Student: The target is a DUF222 domain-containing protein from Mycobacterium.

Target sequence: MEQLLKRVEKGSQVRGSDDDRVLEELKLHRDATPEGDLRSALAWLCNAQSRITSSPTTAHSREVLLAAYEVKRILATAGGTRR

Starting antibody: VH: EVQLQESGPGLVKPSETLSLTCTVSGFSLTTYDVSWVRQPPGKGLEWLGVMYIVDYAQYNSVFKSRLTISKDNSKNQVSLKLSSVTAADTAVYYCARGGYGSLLLEYWGQGTLVTVSS VL: DIVLTQSPDSLAVSLGERATINCRASESLLYSGSNYLHWFQQKPGQPPKLLIYRASNRYSGIPDRFSGSGSRTDFTLTISSLQAEDVAVYYCHQDLKFPLTFGGGTKVEIK

The predicted pose of the binder on its target:
Amino acid sequence: MEQLLKRVEKGSQVRGSDDDRVLEELKLHRDATPEGDLRSALAWLCNAQSRITSSPTTAHSREVLLAAYEVKRILATAGGTRR
Amino acid sequence: EVQLQESGPGLVKPSETLSLTCTVSGFSLTTYDVSWVRQPPGKGLEWLGVMYIVDYAQYNSVFKSRLTISKDNSKNQVSLKLSSVTAADTAVYYCARGGYGSLLLEYWGQGTLVTVSS
Amino acid sequence: DIVLTQSPDSLAVSLGERATINCRASESLLYSGSNYLHWFQQKPGQPPKLLIYRASNRYSGIPDRFSGSGSRTDFTLTISSLQAEDVAVYYCHQDLKFPLTFGGGTKVEIK
Repeated sequence: MEQLLKRVEKGSQVRGSDDDRVLEELKLHRDATPEGDLRSALAWLCNAQSRITSSPTTAHSREVLLAAYEVKRILATAGGTRR
Repeated sequence: EVQLQESGPGLVKPSETLSLTCTVSGFSLTTYDVSWVRQPPGKGLEWLGVMYIVDYAQYNSVFKSRLTISKDNSKNQVSLKLSSVTAADTAVYYCARGGYGSLLLEYWGQGTLVTVSS
Repeated sequence: DIVLTQSPDSLAVSLGERATINCRASESLLYSGSNYLHWFQQKPGQPPKLLIYRASNRYSGIPDRFSGSGSRTDFTLTISSLQAEDVAVYYCHQDLKFPLTFGGGTKVEIK
């Protein structure tokens, strides 16, 4: 997941052909995630990523990074508890 | 009252890192995005990047390998670092606040001149 | 990158006369009913000041003599009656797509 979030971040800097592949991988992670905060954040990120692949505006790019940050925040909290 | 103020060394040697701080007041860095914009003497405006309300930045691809934007919400500071500078990086550097949920550059600092010289 | 081409590069206008500045975008700036084209004024030694946002909306505190018009790729800033304090460089700016870009500027002087 961390590698995929780095690809999201890199895609936000330069839009390109990887955006569709990133979206498909995000959907796989969402679908494999149990119901809860992480799945909700991944759903938001999937929706945001889908919007930028069809309409790559600054507003859509900003939303992708906001959603990616929420996923990262949730993973960091889970990682902290696992120590 | 919304205010932004740029600070940092006015003179930087070639090949070194240019480092600037934007200190903000009258708003929270968790509520508004802050952009960096520069202007070489006698020339036009060039957008460098933005620091979002979350701890992510967006960069102008021209600078992507040399540029880092970061922030400290508790100190009301947004930082800019530009590595491997040349004379072409001589400019007035501005920070500017976006609108709510927007990149519209509504409020600007006074700017600080950075000269890259031997 | 969206290139903004301003014309003219400079213009001289008599006090009280109309000044007209054009900006052409290399791509349409119209999205979801709004044009993401803005106008800034910059006086010597000062930061840019927002005049017009989304093509035609005057920002708070901007005098009525400033107006913006146009859509998609062709935009105009008009100063209906030039005042001495309007001597400045004017920039168009787009925030629809990254990187954010500015026009080359139009210097307005008194004839």

Tutor: All structures and binding outcomes here are computed predictions, not measurements.

Student: Numbering each chain sequentially, what does heavy Ser102Asn do? The serine, in CDR-H3, has no lasting target contact.

Tutor: The model finds this design more likely to bind, so it becomes the parent sequence. The asparagine makes no lasting contact either, leaving the gain unexplained.

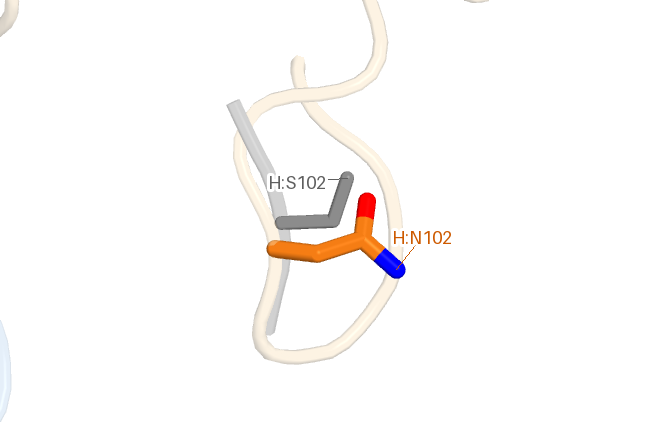
Heavy Ser102Asn, with the old side chain gray, the new one orange and no target residue, blue in close-ups, near enough to draw. In every panel, a dashed line is a polar contact in that particular model; the text goes by what most predictions agree on, which may be fewer bonds.

Student: What about light Phe98Trp? This CDR-L3 phenylalanine rests against target Thr58 and Ser61.

Tutor: Binding becomes less likely in the model, and the change is dropped. Tryptophan keeps Thr58 but loses Ser61, while heavy Tyr56 shifts its hydrogen bond from target Glu9 to Gln13. The larger ring may fit poorly among these neighbors.

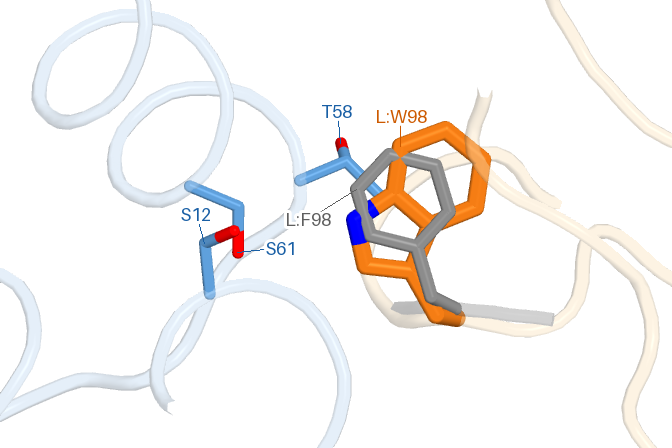
Light Phe98Trp with target Ser12, Thr58 and Ser61.

Student: And heavy Val54Ile/Gly101Asn/Leu103Arg with light Tyr31Phe? On the target, Val54 touches Leu66 and Tyr69, Gly101 grazes Arg62, Leu103 meets Thr58, and Tyr31 lies against Thr57 and His60.

Tutor: That design is far less likely to bind, by the model. Heavy Ile54 adds target Leu65 and light Phe31 adds Ser55, but heavy Asn101 only brushes Ala59 and heavy Arg103 loses Thr58. A positive charge near target Arg62 could be costly, though no change is isolated.

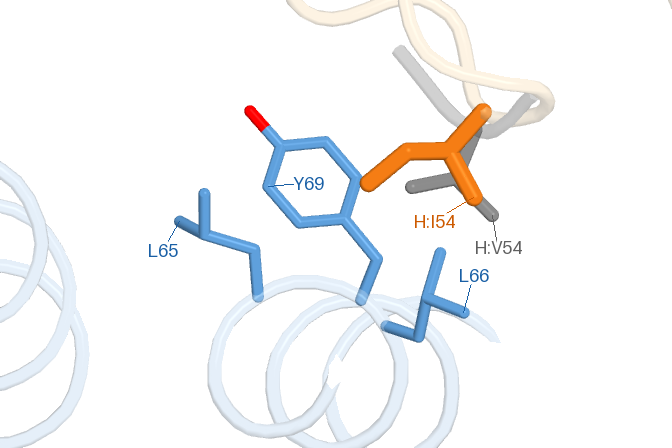
Heavy Val54Ile with target Leu65, Leu66 and Tyr69.

Student: How does light Lys97Tyr fare? The lysine only skims target Pro56 and Thr58.

Tutor: The predicted chance of binding is about the same, so the parent sequence stays. Tyrosine lies against target Arg15, Pro56 and Thr57, and light Glu27 forms a salt bridge with Arg15. These added contacts bring no clear benefit here.

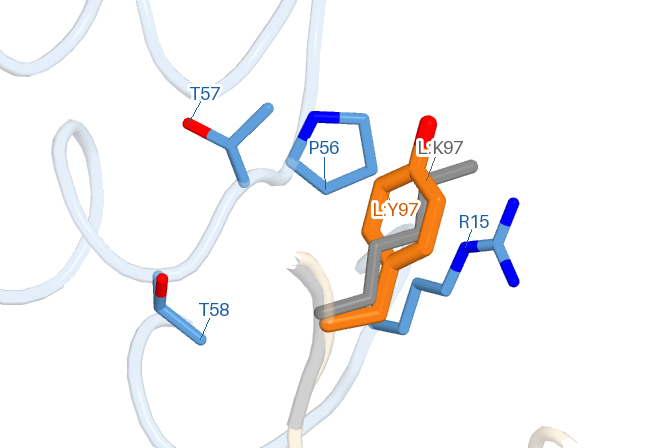
Light Lys97Tyr with target Arg15, Pro56, Thr57 and Thr58.

Student: Suppose light Lys97Tyr comes with heavy Gln58Asn, in CDR-H2, where the glutamine hydrogen-bonds to the backbone of target Ser12.

Tutor: The pair is more likely to bind, by the model, and both carry forward. Asparagine keeps that bond and touches target Gln13, while the tyrosine's contacts and the Arg15 salt bridge reappear. Only Gln58Asn separates this from the previous design, so the shorter amide seems to fit better when light Tyr97 is present.

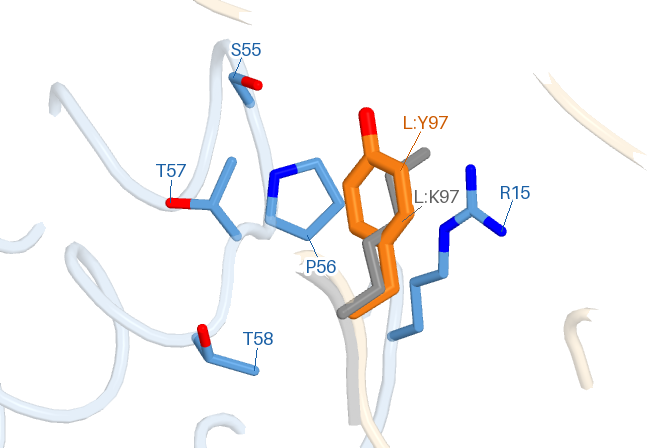
Light Lys97Tyr with target Arg15 and Ser55 through Thr58.

Student: Next is heavy Tyr52His/Tyr56Pro with light Ser34Asp/Phe98Trp. Tyr52 touches target Arg62 and Leu65, and Tyr56 covers Glu9, Leu65, Ala68 and Tyr69. Ser34 has no stable contact, and Phe98 meets Thr58 and Ser61.

Tutor: The model rates it more likely to bind, making it the parent sequence. Heavy His52 keeps target Leu65, heavy Pro56 touches Glu9, Gln13 and Leu65, and light Asp34 stays out of contact. Light Trp98 now hydrogen-bonds to target Ser61 and the Ser12 backbone. Smaller heavy-chain neighbors may let the previously unfavorable ring settle, but no single change can take the credit.

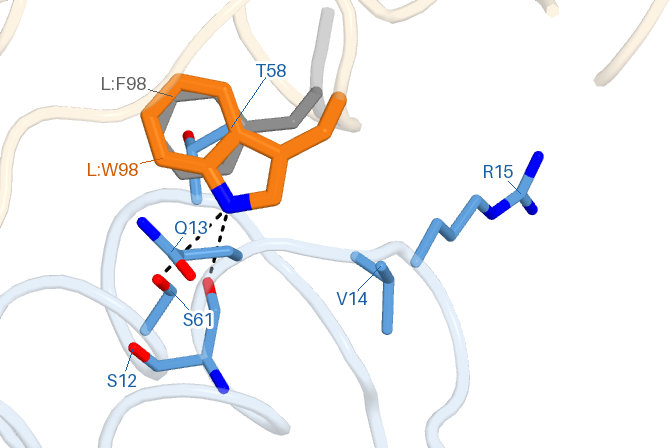
Light Phe98Trp with target Ser12 through Arg15, Thr58 and Ser61.

Student: What happens with light Tyr31Arg/Tyr97Pro? Tyr31 touches target Ser55, Thr57 and His60, and Tyr97 touches Arg15, Pro56 and Thr57.

Tutor: Predicted binding becomes much less likely. The antibody adopts a different pose, with light Arg31 against target Thr53 and Ser54, and light Pro97 grazing Arg51, Ser54 and His60. Losing both aromatic rings probably loosens its hold on the target loop around Pro56.

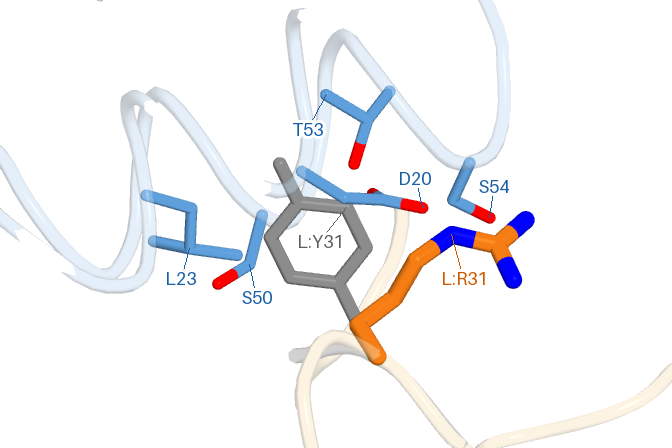
Light Tyr31Arg, with the old binder laid onto the new pose, near target Ser50, Thr53 and Ser54.

Student: And heavy Asp33Thr with light Tyr97Lys? Asp33 forms a salt bridge with target Arg62, and Tyr97 spans Arg15, Pro56 and Thr57.

Tutor: This is far less likely to bind in the model. Neutral threonine only brushes Arg62, and lysine misses Arg15. Light Trp98 also loses its bond to target Ser12. Losing either the charge pair or the ring could be responsible.

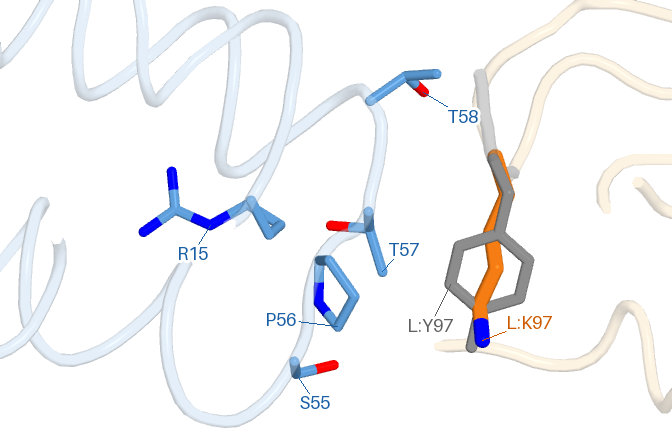
Light Tyr97Lys with target Arg15 and Ser55 through Thr58.

Student: What if that same tyrosine changes alone, as light Tyr97Thr?

Tutor: The modelled chance of binding falls sharply. Threonine still touches target Arg15 but loses Pro56 and Thr57. A broad ring can apparently bridge both target loops where a short side chain cannot. Although adding tyrosine was initially neutral, this parent sequence seems to depend on it.

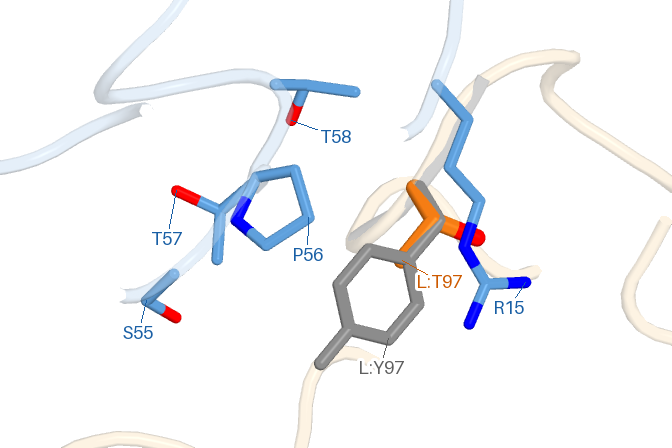
Light Tyr97Thr with target Arg15 and Ser55 through Thr58.

Student: How about heavy Asn102Pro with light Asp95Pro? Asn102 now grazes target Arg62, and Asp95's backbone hydrogen-bonds to Thr58.

Tutor: By the model, binding is much less likely. The Thr58 bond survives, but heavy Pro102 has no lasting contact, and light Glu27 and Tyr97 both lose target Arg15. Proline restricts the backbone, so either change may distort its loop.

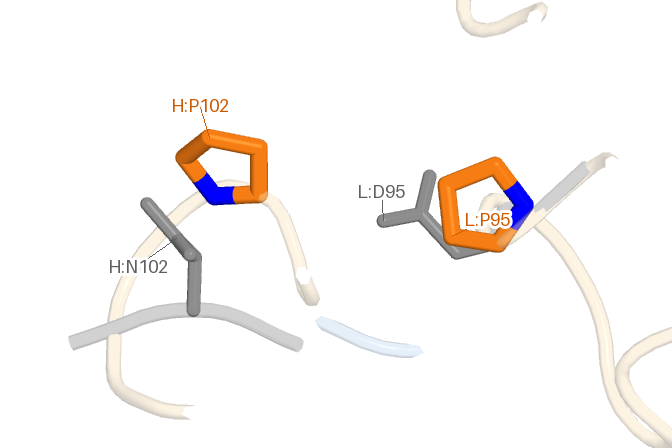
Light Asp95Pro and heavy Asn102Pro, with no target residue close enough to draw.

Student: What does heavy Asp55Gly do? The aspartate only brushes target Glu9 and Leu65.

Tutor: It leaves the design about as likely to bind, by the model, and is not adopted. Glycine makes no stable contact, and heavy Val54 loses target Leu65. The aspartate seems to contribute little.

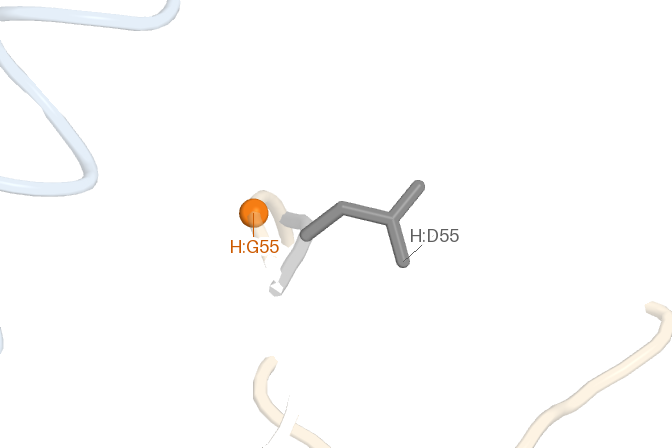
Heavy Asp55Gly, with no target residue close enough to draw.

Student: Then light Leu96Asn/Trp98Asn? Leu96 touches target Thr57 and bonds to Thr58 through its backbone, while Trp98 engages Ser12, Thr58 and Ser61.

Tutor: The model considers this far less likely to bind and cannot place the antibody reliably, so new contacts are unknown. Small polar amides probably cannot replace the nonpolar surface of leucine and tryptophan.

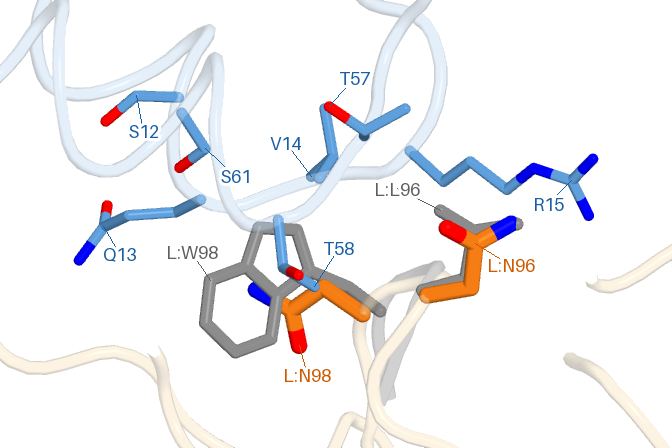
Light Leu96Asn/Trp98Asn laid onto the earlier pose, with target Ser12, Thr57, Thr58 and Ser61.

Student: And light Tyr31His, where the CDR-L1 tyrosine meets target Ser55, Thr57 and His60?

Tutor: The predicted likelihood of binding hardly moves, and tyrosine stays. Histidine retains only Thr57, suggesting that a smaller ring suffices and the Ser55 and His60 contacts are dispensable.

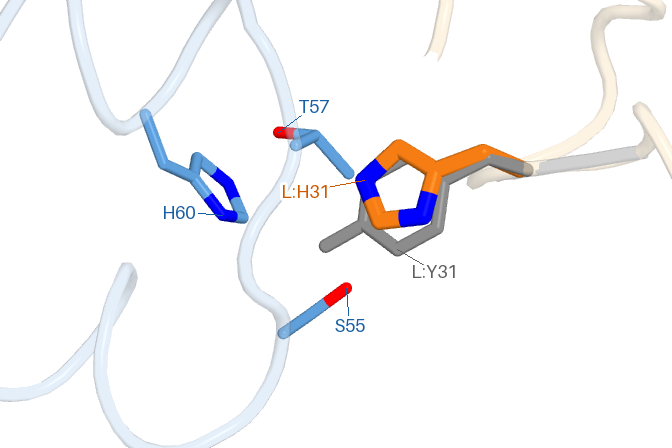
Light Tyr31His with target Ser55, Thr57 and His60.

Student: What about heavy Leu103Ser with light Tyr97Asp? They replace side chains touching target Thr58 and target Arg15, Pro56 and Thr57, respectively.

Tutor: That pair is much less likely to bind, the model says, and yields no dependable pose. Both changes remove bulk around the same stretch of target, which plausibly outweighs any attraction between aspartate and Arg15.

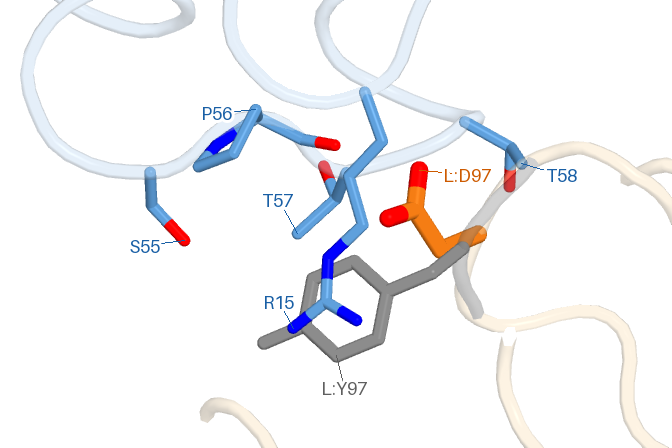
Light Tyr97Asp laid onto the earlier pose, with target Arg15 and Ser55 through Thr58.

Student: And heavy Thr31Glu with light Tyr97Glu? Thr31 makes no lasting contact, while Tyr97 lies against target Arg15, Pro56 and Thr57.

Tutor: Modelled binding is far less likely. Heavy Glu31 makes no stable contact, and light Glu97 only skims target Pro56 and Thr58. It does not pair with Arg15, and light Glu27's salt bridge disappears. Negative charge seems a poor substitute for the ring, though the heavy change may contribute.

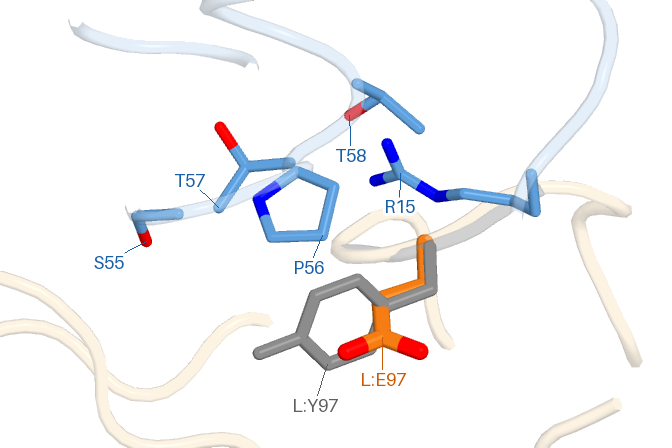
Light Tyr97Glu with target Arg15 and Ser55 through Thr58.

Student: What of heavy Asp55Glu with light Asp95Thr/Leu96Pro/Tyr97Ala? Asp55 brushes target Glu9 and Leu65, Asp95 and Leu96 bond to Thr58 through their backbones, and Tyr97 covers Arg15, Pro56 and Thr57.

Tutor: The design is far less likely to bind, by the model, and its placement is uncertain. Proline lacks a backbone hydrogen to donate and alanine lacks the ring, so CDR-L3 may lose its grip, but the changes cannot be separated.

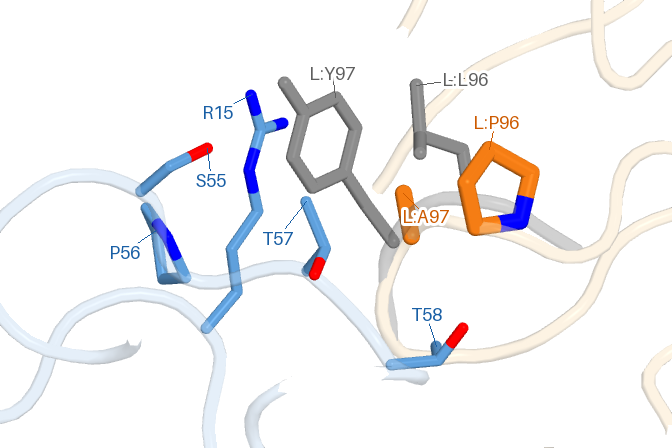
Light Leu96Pro/Tyr97Ala laid onto the earlier pose, with target Arg15 and Ser55 through Thr58.

Student: Which design is best overall?

Tutor: The one with heavy Tyr52His/Tyr56Pro/Gln58Asn/Ser102Asn and light Ser34Asp/Lys97Tyr/Phe98Trp. By the model, it is far more likely to bind than the start, and its interface is predicted with confidence.

Its sequence is: VH: EVQLQESGPGLVKPSETLSLTCTVSGFSLTTYDVSWVRQPPGKGLEWLGVMHIVDPANYNSVFKSRLTISKDNSKNQVSLKLSSVTAADTAVYYCARGGYGNLLLEYWGQGTLVTVSS VL: DIVLTQSPDSLAVSLGERATINCRASESLLYSGDNYLHWFQQKPGQPPKLLIYRASNRYSGIPDRFSGSGSRTDFTLTISSLQAEDVAVYYCHQDLYWPLTFGGGTKVEIK

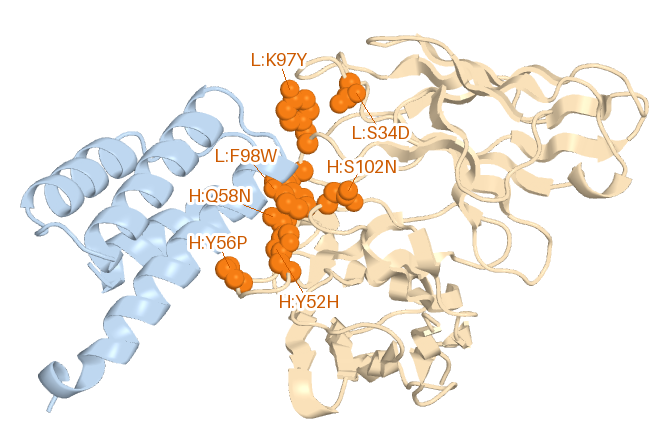
The whole final complex, target pale blue and binder pale orange, with side chains that differ from the start as orange spheres.

Student: So what does this target want from a binder?

Tutor: The predictions favor a close fit around target Pro56 to Thr58, with backbone hydrogen bonds from light Asp95 and Leu96, nonpolar contact from heavy Leu103, and a ring at light 31. The clearest preference is tyrosine at light 97, reaching across to target Arg15. Tryptophan at light 98 bonds to target Ser12 and Ser61, but is favored only in company with other changes.

The best prediction also pairs target Arg62 with heavy Asp33 and target Arg15 with light Glu27. Heavy His52, Ile53, Val54 and Pro56 cover the largely hydrophobic patch of target Leu65, Leu66 and Tyr69, while heavy Ala57 and the short amide of Asn58 engage target Gln13 and Ser12.

The predictions argue against small or charged replacements for light Tyr97 and, less certainly because those changes came in groups, against prolines at light 95 to 97 or giving up heavy Asp33 or Leu103.